# Tuning a minibinder against a CopC family protein

The binder covers a patch of strands and neighbouring loops on a copper resistance CopC family protein from Rhodobacterales. It is an 81-residue minibinder that meets this surface with helices 1 and 3.

Target: MLKPLRRRTALLALAFCLAVPAFAHSKKEASSPADGATLSAAPEVITLTFDKPTTVTSIRLTGSDGTDHEVERRSPLTPATTFEATPAAIPAGSYIIEWRGLAEDGHPLQGTVSFSIQ

Starting binder: VRRRRRRRRYRNKYIRQQLQILQDLIEAMREEGRENAERAEELLRQAEKLIEELEEREEDEEEIREALRKYAALFLRIVQQ

Predicted complex (target, then binder):
Amino acid sequence: MLKPLRRRTALLALAFCLAVPAFAHSKKEASSPADGATLSAAPEVITLTFDKPTTVTSIRLTGSDGTDHEVERRSPLTPATTFEATPAAIPAGSYIIEWRGLAEDGHPLQGTVSFSIQ
Amino acid sequence: VRRRRRRRRYRNKYIRQQLQILQDLIEAMREEGRENAERAEELLRQAEKLIEELEEREEDEEEIREALRKYAALFLRIVQQ
């Protein structure tokens, strides 16, 4: 049944690609911690990387228990392809980073990054 | 007249997201002690008024999205001053 599986995989990949408008606006390309990462220690810096200059307007760090943790912006409030922030010292557990931003042409962006610390 | 327009929910998801992002931007400017945060707040009020006018004229959602996009781009220019 490889054909049904390959067709579903191709459909999902194609639908995902087609669902993103191909205009002159940004998207997140990468993060540190990587989405889904398991870390051995609390990260000293959160990094978000974009394909085009983006202004990150909000970042929040929340534990799976609902606790909000402090995150201090390092990056200036200007368009850039890399954004950095310093999180509070956080214990072992599961976490979600929620972020929002603007592309240079005014399109809104947002997303999440999940990670855990053992 | 509900001059405040009764904290409307803005059923359109795009409008809610964009307005939240502009509010985030103003808050970030204030945390940095930016003197131009006041200009950014005025621009937000103008954007809200524009949305109200477009809704009154029954403009479609695409026109509202484009107007908000243009206002967000102006916010970024203010931030860079």

All structures and effects here come from computation, not experiment. Mutations are always in the binder, and each mutant is built from and compared with the current lead, initially the starting binder.

## 1. Q18Y/Q80W

Gln18 hydrogen-bonds to the target's Gly106 backbone and touches its Pro108; Gln80 rests on its Pro79. Would swapping in Q18Y/Q80W be an upgrade for binding?

Result: No, a large predicted downgrade. Both aromatics keep those contacts and Trp80 adds the target's Thr78, but binder Asp24 loses its hydrogen bond to target Thr57. The contacts hardly explain so large a drop.

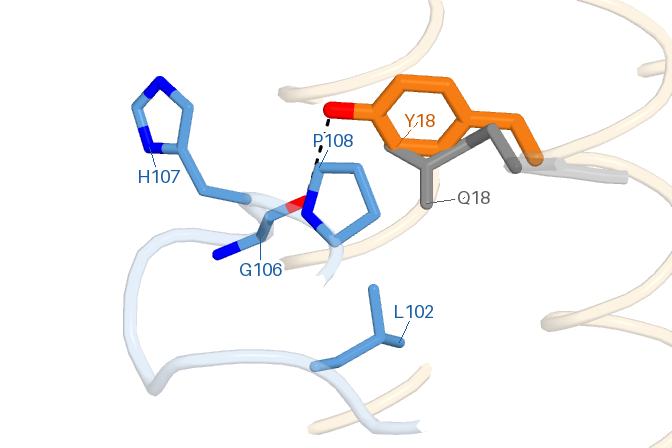
Q18Y near target Gly106 and Pro108, with the old side chain gray, the new one orange and target residues blue. Throughout, dashed lines are the polar contacts of just the one model drawn; the text follows the consensus of the predictions, so the two can differ.

## 2. D24Q/A72F

Asp24 contacts the target's Thr57 and Ser58 and forms a salt bridge with its Arg100; Ala72 sits against its Leu102 and Gly106. Would D24Q/A72F hurt the binder's grip?

Result: Yes, predicted binding is far weaker. No reliable pose emerges, so lost charge and added bulk are only possible causes.

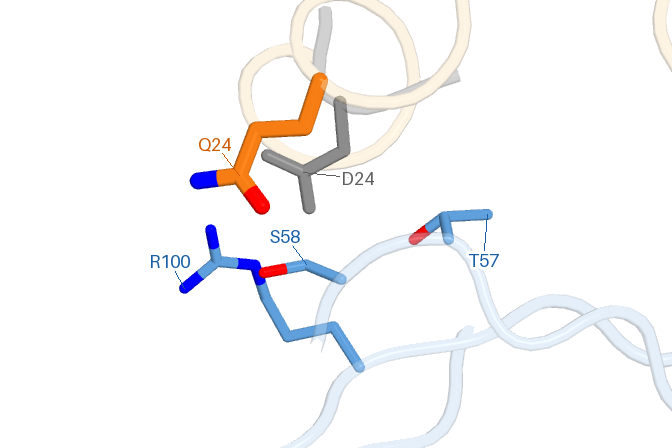
D24Q overlaid on the earlier pose, with target Thr57, Ser58 and Arg100.

## 3. I21Y/A72F

Ile21 nestles among the target's Thr57, Arg100, Gly101, Leu102 and Pro108, while Ala72 meets its Leu102 and Gly106. What does I21Y/A72F do to binding?

Result: Nothing notable; predicted binding holds steady and the lead stays. Tyr21 hydrogen-bonds to target Gln110, and Phe72 reaches target Glu104 and Asp105. The binder shifts, perhaps making room for the rings, and trades old contacts for new.

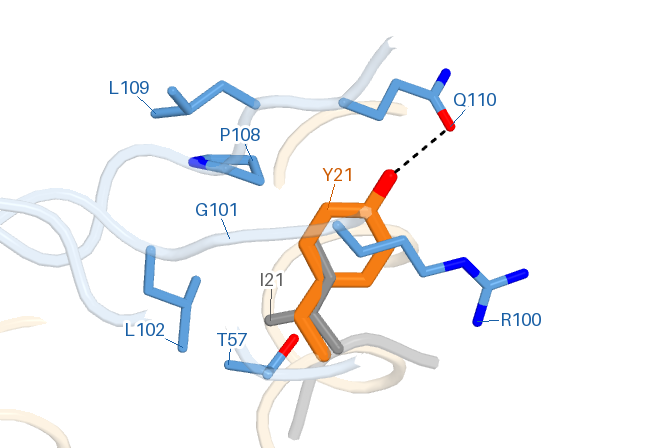
I21Y with target Thr57, Arg100, Leu102, Pro108 and Gln110.

## 4. R34V/L76R

Loop residue Arg34 grazes the target's Leu77; Leu76 lies on its Thr55, Leu102 and Glu104. Is the binder worse after R34V/L76R?

Result: Yes, it is predicted to bind far worse. Val34 makes no lasting contact. Arg76 hydrogen-bonds to the backbone of target Leu102 and Ala103, probably a poor exchange for leucine's nonpolar packing.

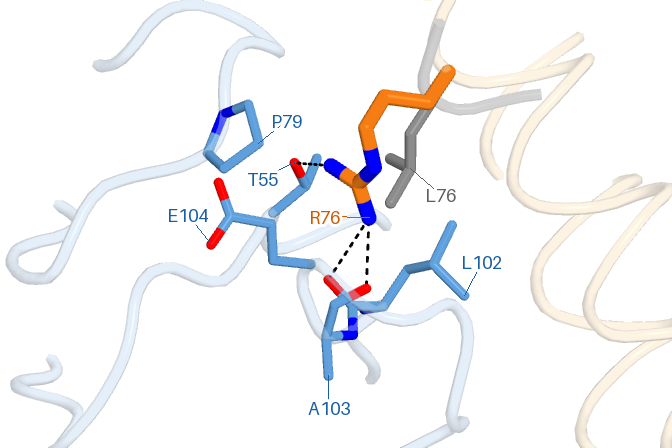
L76R with target Thr55, Leu102, Ala103 and Glu104.

## 5. N12S/K13P

Asn12 and Lys13, where a loop enters helix 1, have no lasting target contact. Is N12S/K13P an improvement over the current lead?

Result: Yes, a predicted improvement, and it becomes the lead. Neither new residue engages the target, though binder Asp24 gains a hydrogen bond to target Ser58. Serine followed by proline often starts a helix well, so the pair may steady helix 1.

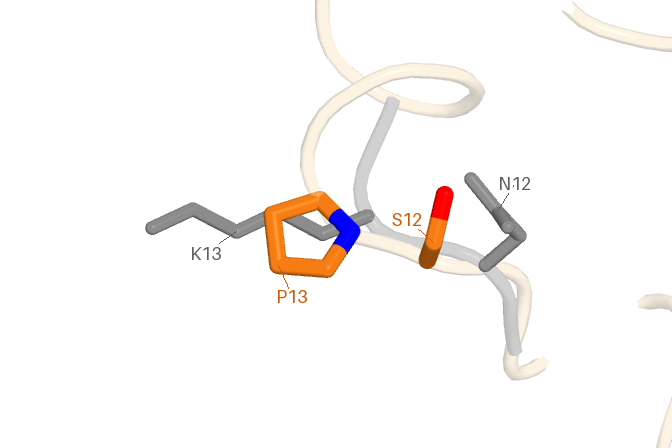
N12S/K13P, with no target residue near enough to draw.

## 6. Q17M/L50A

Gln17 touches the target's Pro108 and Gln110; Leu50, in helix 2, is off the interface. Is a colleague right that Q17M/L50A binds more poorly?

Result: No, it is predicted to bind more strongly and takes the lead. Met17 keeps the same partners, and its nonpolar chain may suit the proline ring better. Ala50 makes no contact but could contribute indirectly.

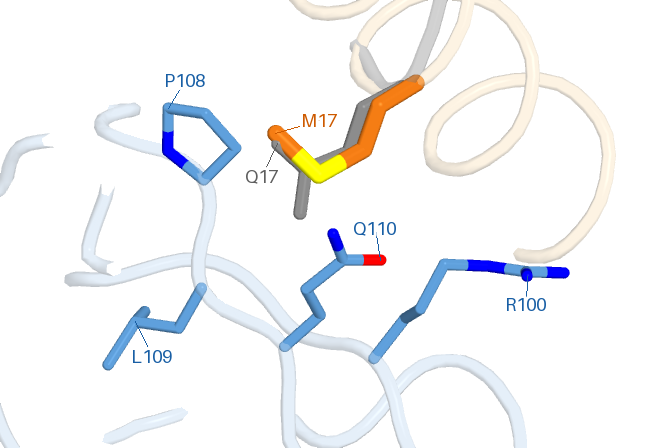
Q17M with target Arg100, Pro108 and Gln110.

## 7. L22K/L76S

Leu22 brushes the target's Leu102, which Leu76 covers along with its Thr55 and Glu104. Would L22K/L76S be an upgrade?

Result: No, a large predicted downgrade. Lys22 only skims the target, Ser76 loses contact, and binder Arg69 loses its hydrogen bond to target Asp105. Serine is probably too small and polar to replace leucine here.

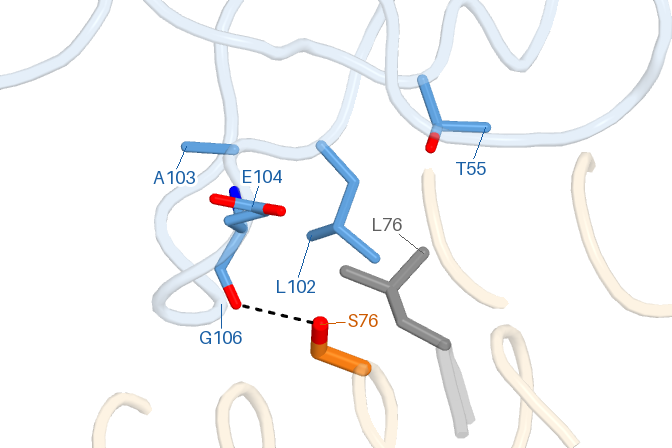
L76S with target Thr55, Leu102 and Glu104.

## 8. M29L/R69A

Met29 grazes the target's Leu77; Arg69 hydrogen-bonds to its Asp105 backbone and lies along its Gly106 and His107. Would M29L/R69A hurt the grip?

Result: Yes, predicted binding weakens. Leu29 changes little, while Ala69 keeps the packing but cannot form the hydrogen bond. A new bond from binder Glu66 to target His107 apparently does not compensate.

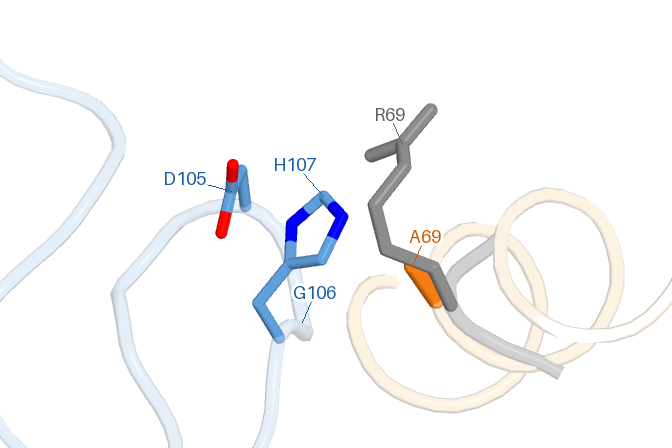
R69A with target Asp105, Gly106 and His107.

## 9. Q18F/A73N

Gln18 bonds to the target's Gly106 backbone and touches its Pro108; Ala73 skims its Glu104, Asp105 and Gly106. What does Q18F/A73N do to binding?

Result: Little, by prediction, so the lead stays. Phe18 keeps the proline contact but loses the hydrogen bond. Asn73 bonds to target Gly106 instead, possibly balancing the loss.

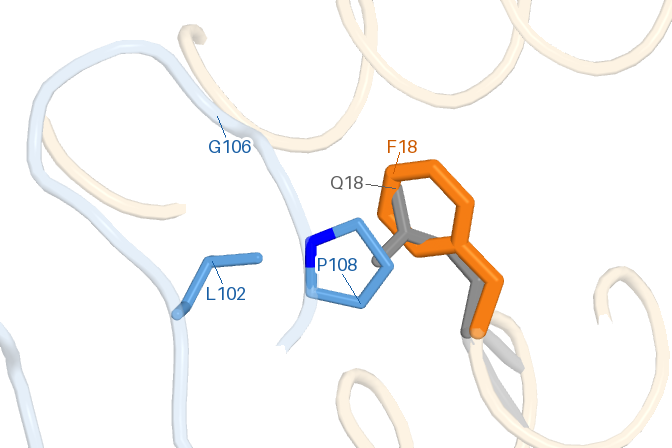
Q18F near target Gly106 and Pro108, with the old binder overlaid on the new pose.

## 10. Y14R/I26V

In helix 1, Tyr14 rests on the target's Pro108, while Ile26 has no lasting contact. Is the binder worse after Y14R/I26V?

Result: No, it is predicted to bind better and becomes the lead. Neither new residue holds the target. Binder Met17 gains target Arg100, and binder Glu32 hydrogen-bonds to the target's Leu77 backbone, while the binder's Gln18 hydrogen bond and Asp24 salt bridge disappear. The benefit seems indirect.

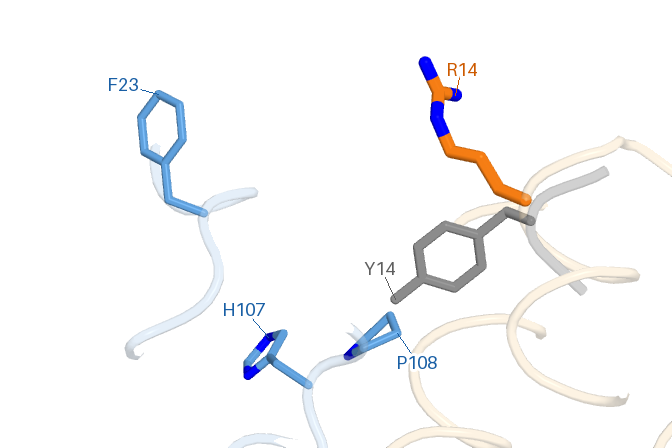
Y14R with target Phe23, His107 and Pro108.

## 11. Q20D/A73R

Gln20 lightly touches the target's Arg100, and Ala73 its Asp105 and Gly106. Is Q20D/A73R an improvement?

Result: No, it is predicted to be on par and is not kept. Asp20 forms a salt bridge with target Arg100, and Arg73 bonds to the target's Asp105 backbone. Binder Met17 and Arg69 lose those respective links, suggesting an even exchange.

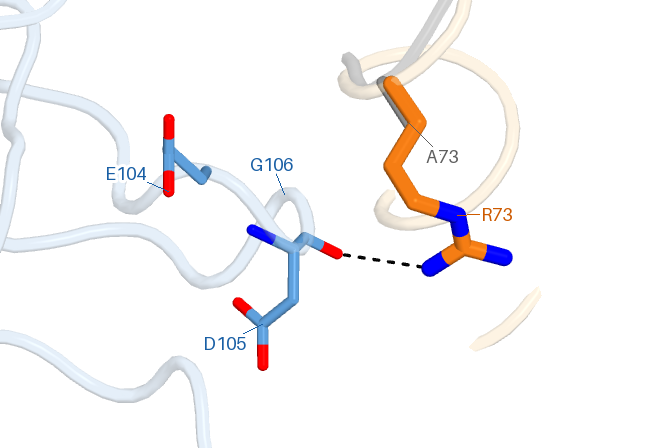
A73R with target Glu104, Asp105 and Gly106.

## 12. E32V/V79L

Glu32 and Val79 both touch the target's Leu77, and Glu32 also hydrogen-bonds to its backbone. Is a colleague right that E32V/V79L binds more poorly?

Result: Yes, the prediction is far poorer. Val32 cannot make that bond and scarcely reaches the loop. Leu79 keeps its contact, but its extra bulk may displace neighbouring Gln80, which leaves target Pro79.

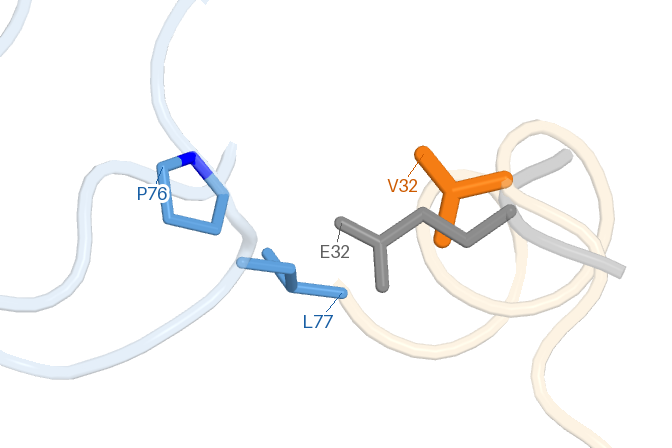
E32V with target Pro76 and Leu77.

## 13. M17F/A72Y

Met17 spans the target's Arg100, Pro108 and Gln110; Ala72 faces its Leu102 and Gly106. Would M17F/A72Y be an upgrade?

Result: No, a large predicted downgrade. Both rings keep those partners and Phe17 adds target Leu109, but binder Ile21, Met29 and Arg69 each lose an interaction. The rings may prop the surfaces apart.

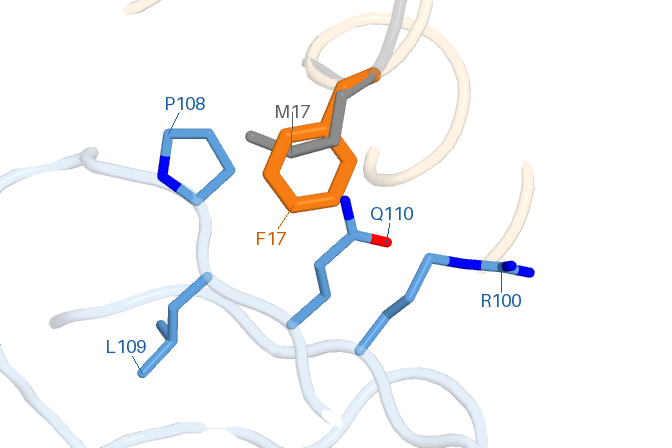
M17F near target Arg100, Pro108, Leu109 and Gln110, with the old binder overlaid on the new pose.

## 14. V1S/R6P

Val1 and Arg6 lie in the opening loop, without lasting target contact. Would V1S/R6P hurt the grip?

Result: No, binding is expected to hold steady, and the lead stays. The new residues also remain off the interface, which probably explains the small effect.

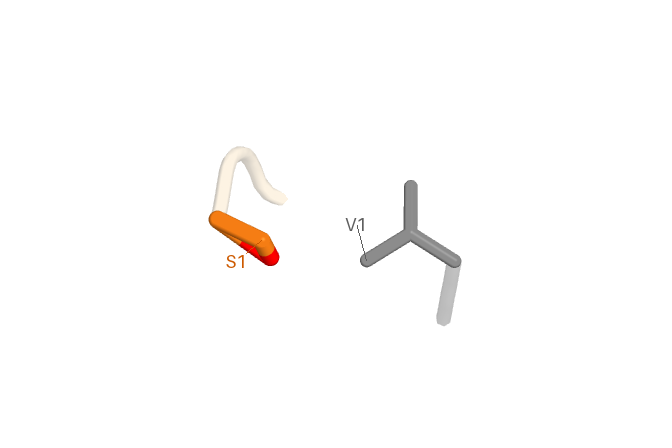
V1S, with the old binder overlaid on the new pose and no target residue near enough to draw.

## 15. Q20D/Q80A

Gln20 grazes the target's Arg100, and Gln80 rests on its Pro79. What does Q20D/Q80A do to binding?

Result: Nothing notable is predicted, so the lead stays. Asp20 again pairs with target Arg100, while Ala80 loses contact. Either both effects are small or they cancel.

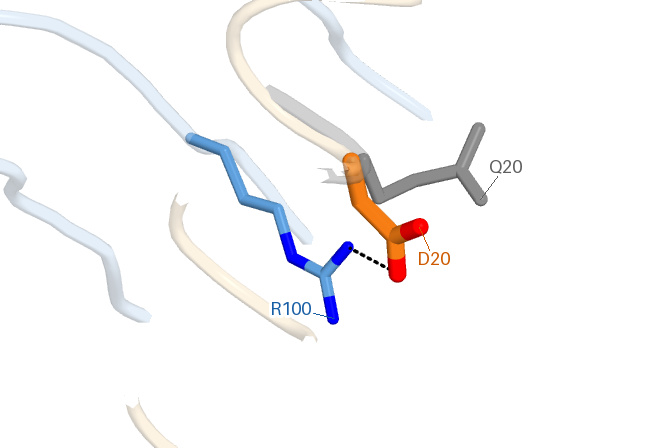
Q20D with target Arg100.

## 16. I21A/A72E

Ile21 fills the space among the target's Thr57, Arg100, Leu102 and Pro108; Ala72 meets its Leu102 and Gly106. Is the binder worse after I21A/A72E?

Result: Yes, far worse by prediction. Ala21 hardly reaches the surface, and Glu72 keeps only target Gly106. The pair probably uncovers the nonpolar centre and puts a negative charge near the target's acidic loop.

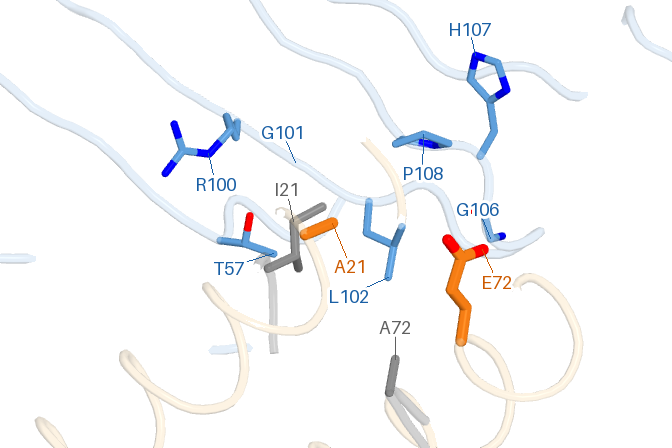
I21A/A72E with target Thr57, Arg100, Leu102, Gly106 and Pro108.

## 17. L25R/R69T

Leu25 touches the target's Thr57 and Leu77; Arg69 bonds to its Asp105 backbone. Is L25R/R69T an improvement?

Result: No, a predicted step backward. Arg25 leaves target Thr57 and approaches the target's own Arg73, a likely repulsion. Thr69 still touches target Gly106 and His107 but lacks the hydrogen bond.

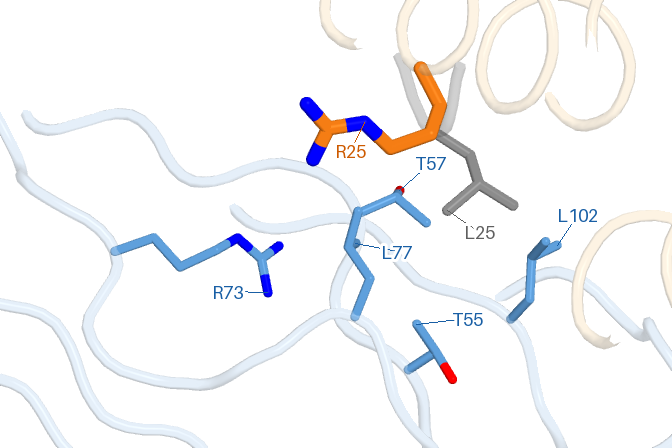
L25R with target Thr57, Arg73 and Leu77.

## 18. Q20E/I21Y

Gln20 skims the target's Arg100, and Ile21 occupies the centre of the patch, against its Leu102. Is a colleague right that Q20E/I21Y binds more poorly?

Result: Yes, much more poorly in the prediction. Glu20 pairs with target Arg100, and Tyr21 hydrogen-bonds to target Gln110 and the Leu109 backbone, but binder Met17 loses target Arg100 and Pro108. Tyr21 was tolerated in mutant 3, so its fit may depend on its neighbours and the pose.

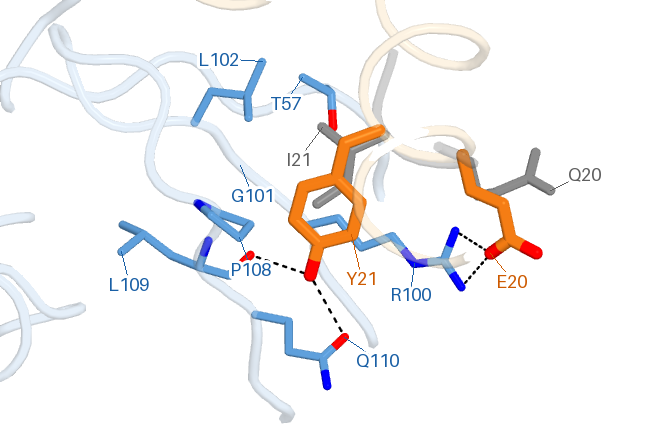
Q20E/I21Y with target Arg100, Leu102, Pro108, Leu109 and Gln110.

## 19. Q20S/R69G

Gln20 brushes the target's Arg100; Arg69 holds its Asp105 backbone, Gly106 and His107. Would Q20S/R69G be an upgrade?

Result: No, a large predicted downgrade. Ser20 hydrogen-bonds to target Arg100, but Gly69 only grazes the surface. Glycine removes the side chain and may also loosen helix 3.

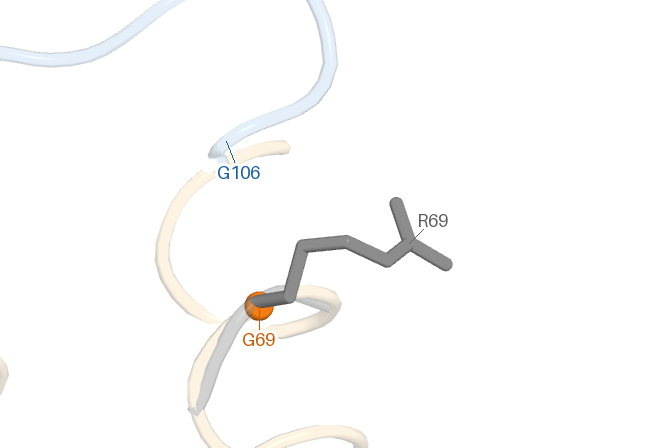
R69G near target Gly106, with the old binder overlaid on the new pose.

## What this target wants

The best design is mutant 10, carrying N12S/K13P/Y14R/Q17M/I26V/L50A. It is predicted to bind far better than the starting binder, with a confidently modelled interface.

Final binder: VRRRRRRRRYRSPRIRMQLQILQDLVEAMREEGRENAERAEELLRQAEKAIEELEEREEDEEEIREALRKYAALFLRIVQQ

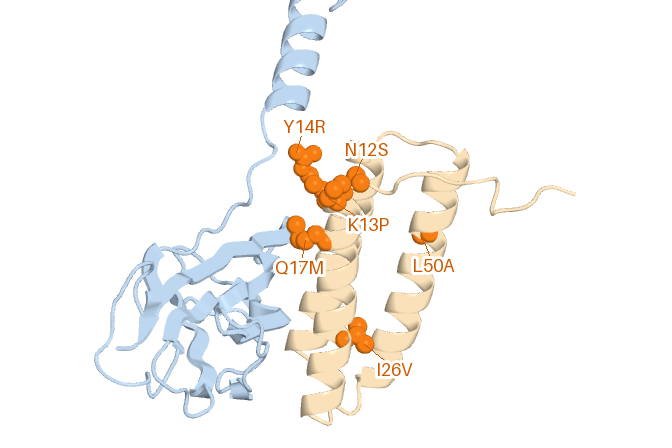
The final complex, with the target pale blue, the binder pale orange and side chains that differ from the start as orange spheres.

Mutations came in pairs, so single-position lessons are inferences. The predictions favor medium-sized nonpolar side chains over the target's strands: binder Met17 on Pro108, Ile21 and Leu76 around Leu102, and Leu25 between Thr57 and Leu77. Small Ala72 suits the space by target Leu102 and Gly106.

At the edges, they favor long polar side chains that reach the target's backbone: binder Arg69 to Asp105 and Glu32 to Leu77. Binder Ala28, Met29 and Val79 also line that leucine, and Asp24 sits on target Thr57 and Ser58. Away from the interface, the binder's Ser12 and Pro13 are favored together.

The predictions argue against shrinking binder positions 21 or 69, making 76 polar, or placing positive charge at 25. Added aromatic bulk and new salt bridges to target Arg100 bring no predicted gain in any combination tried.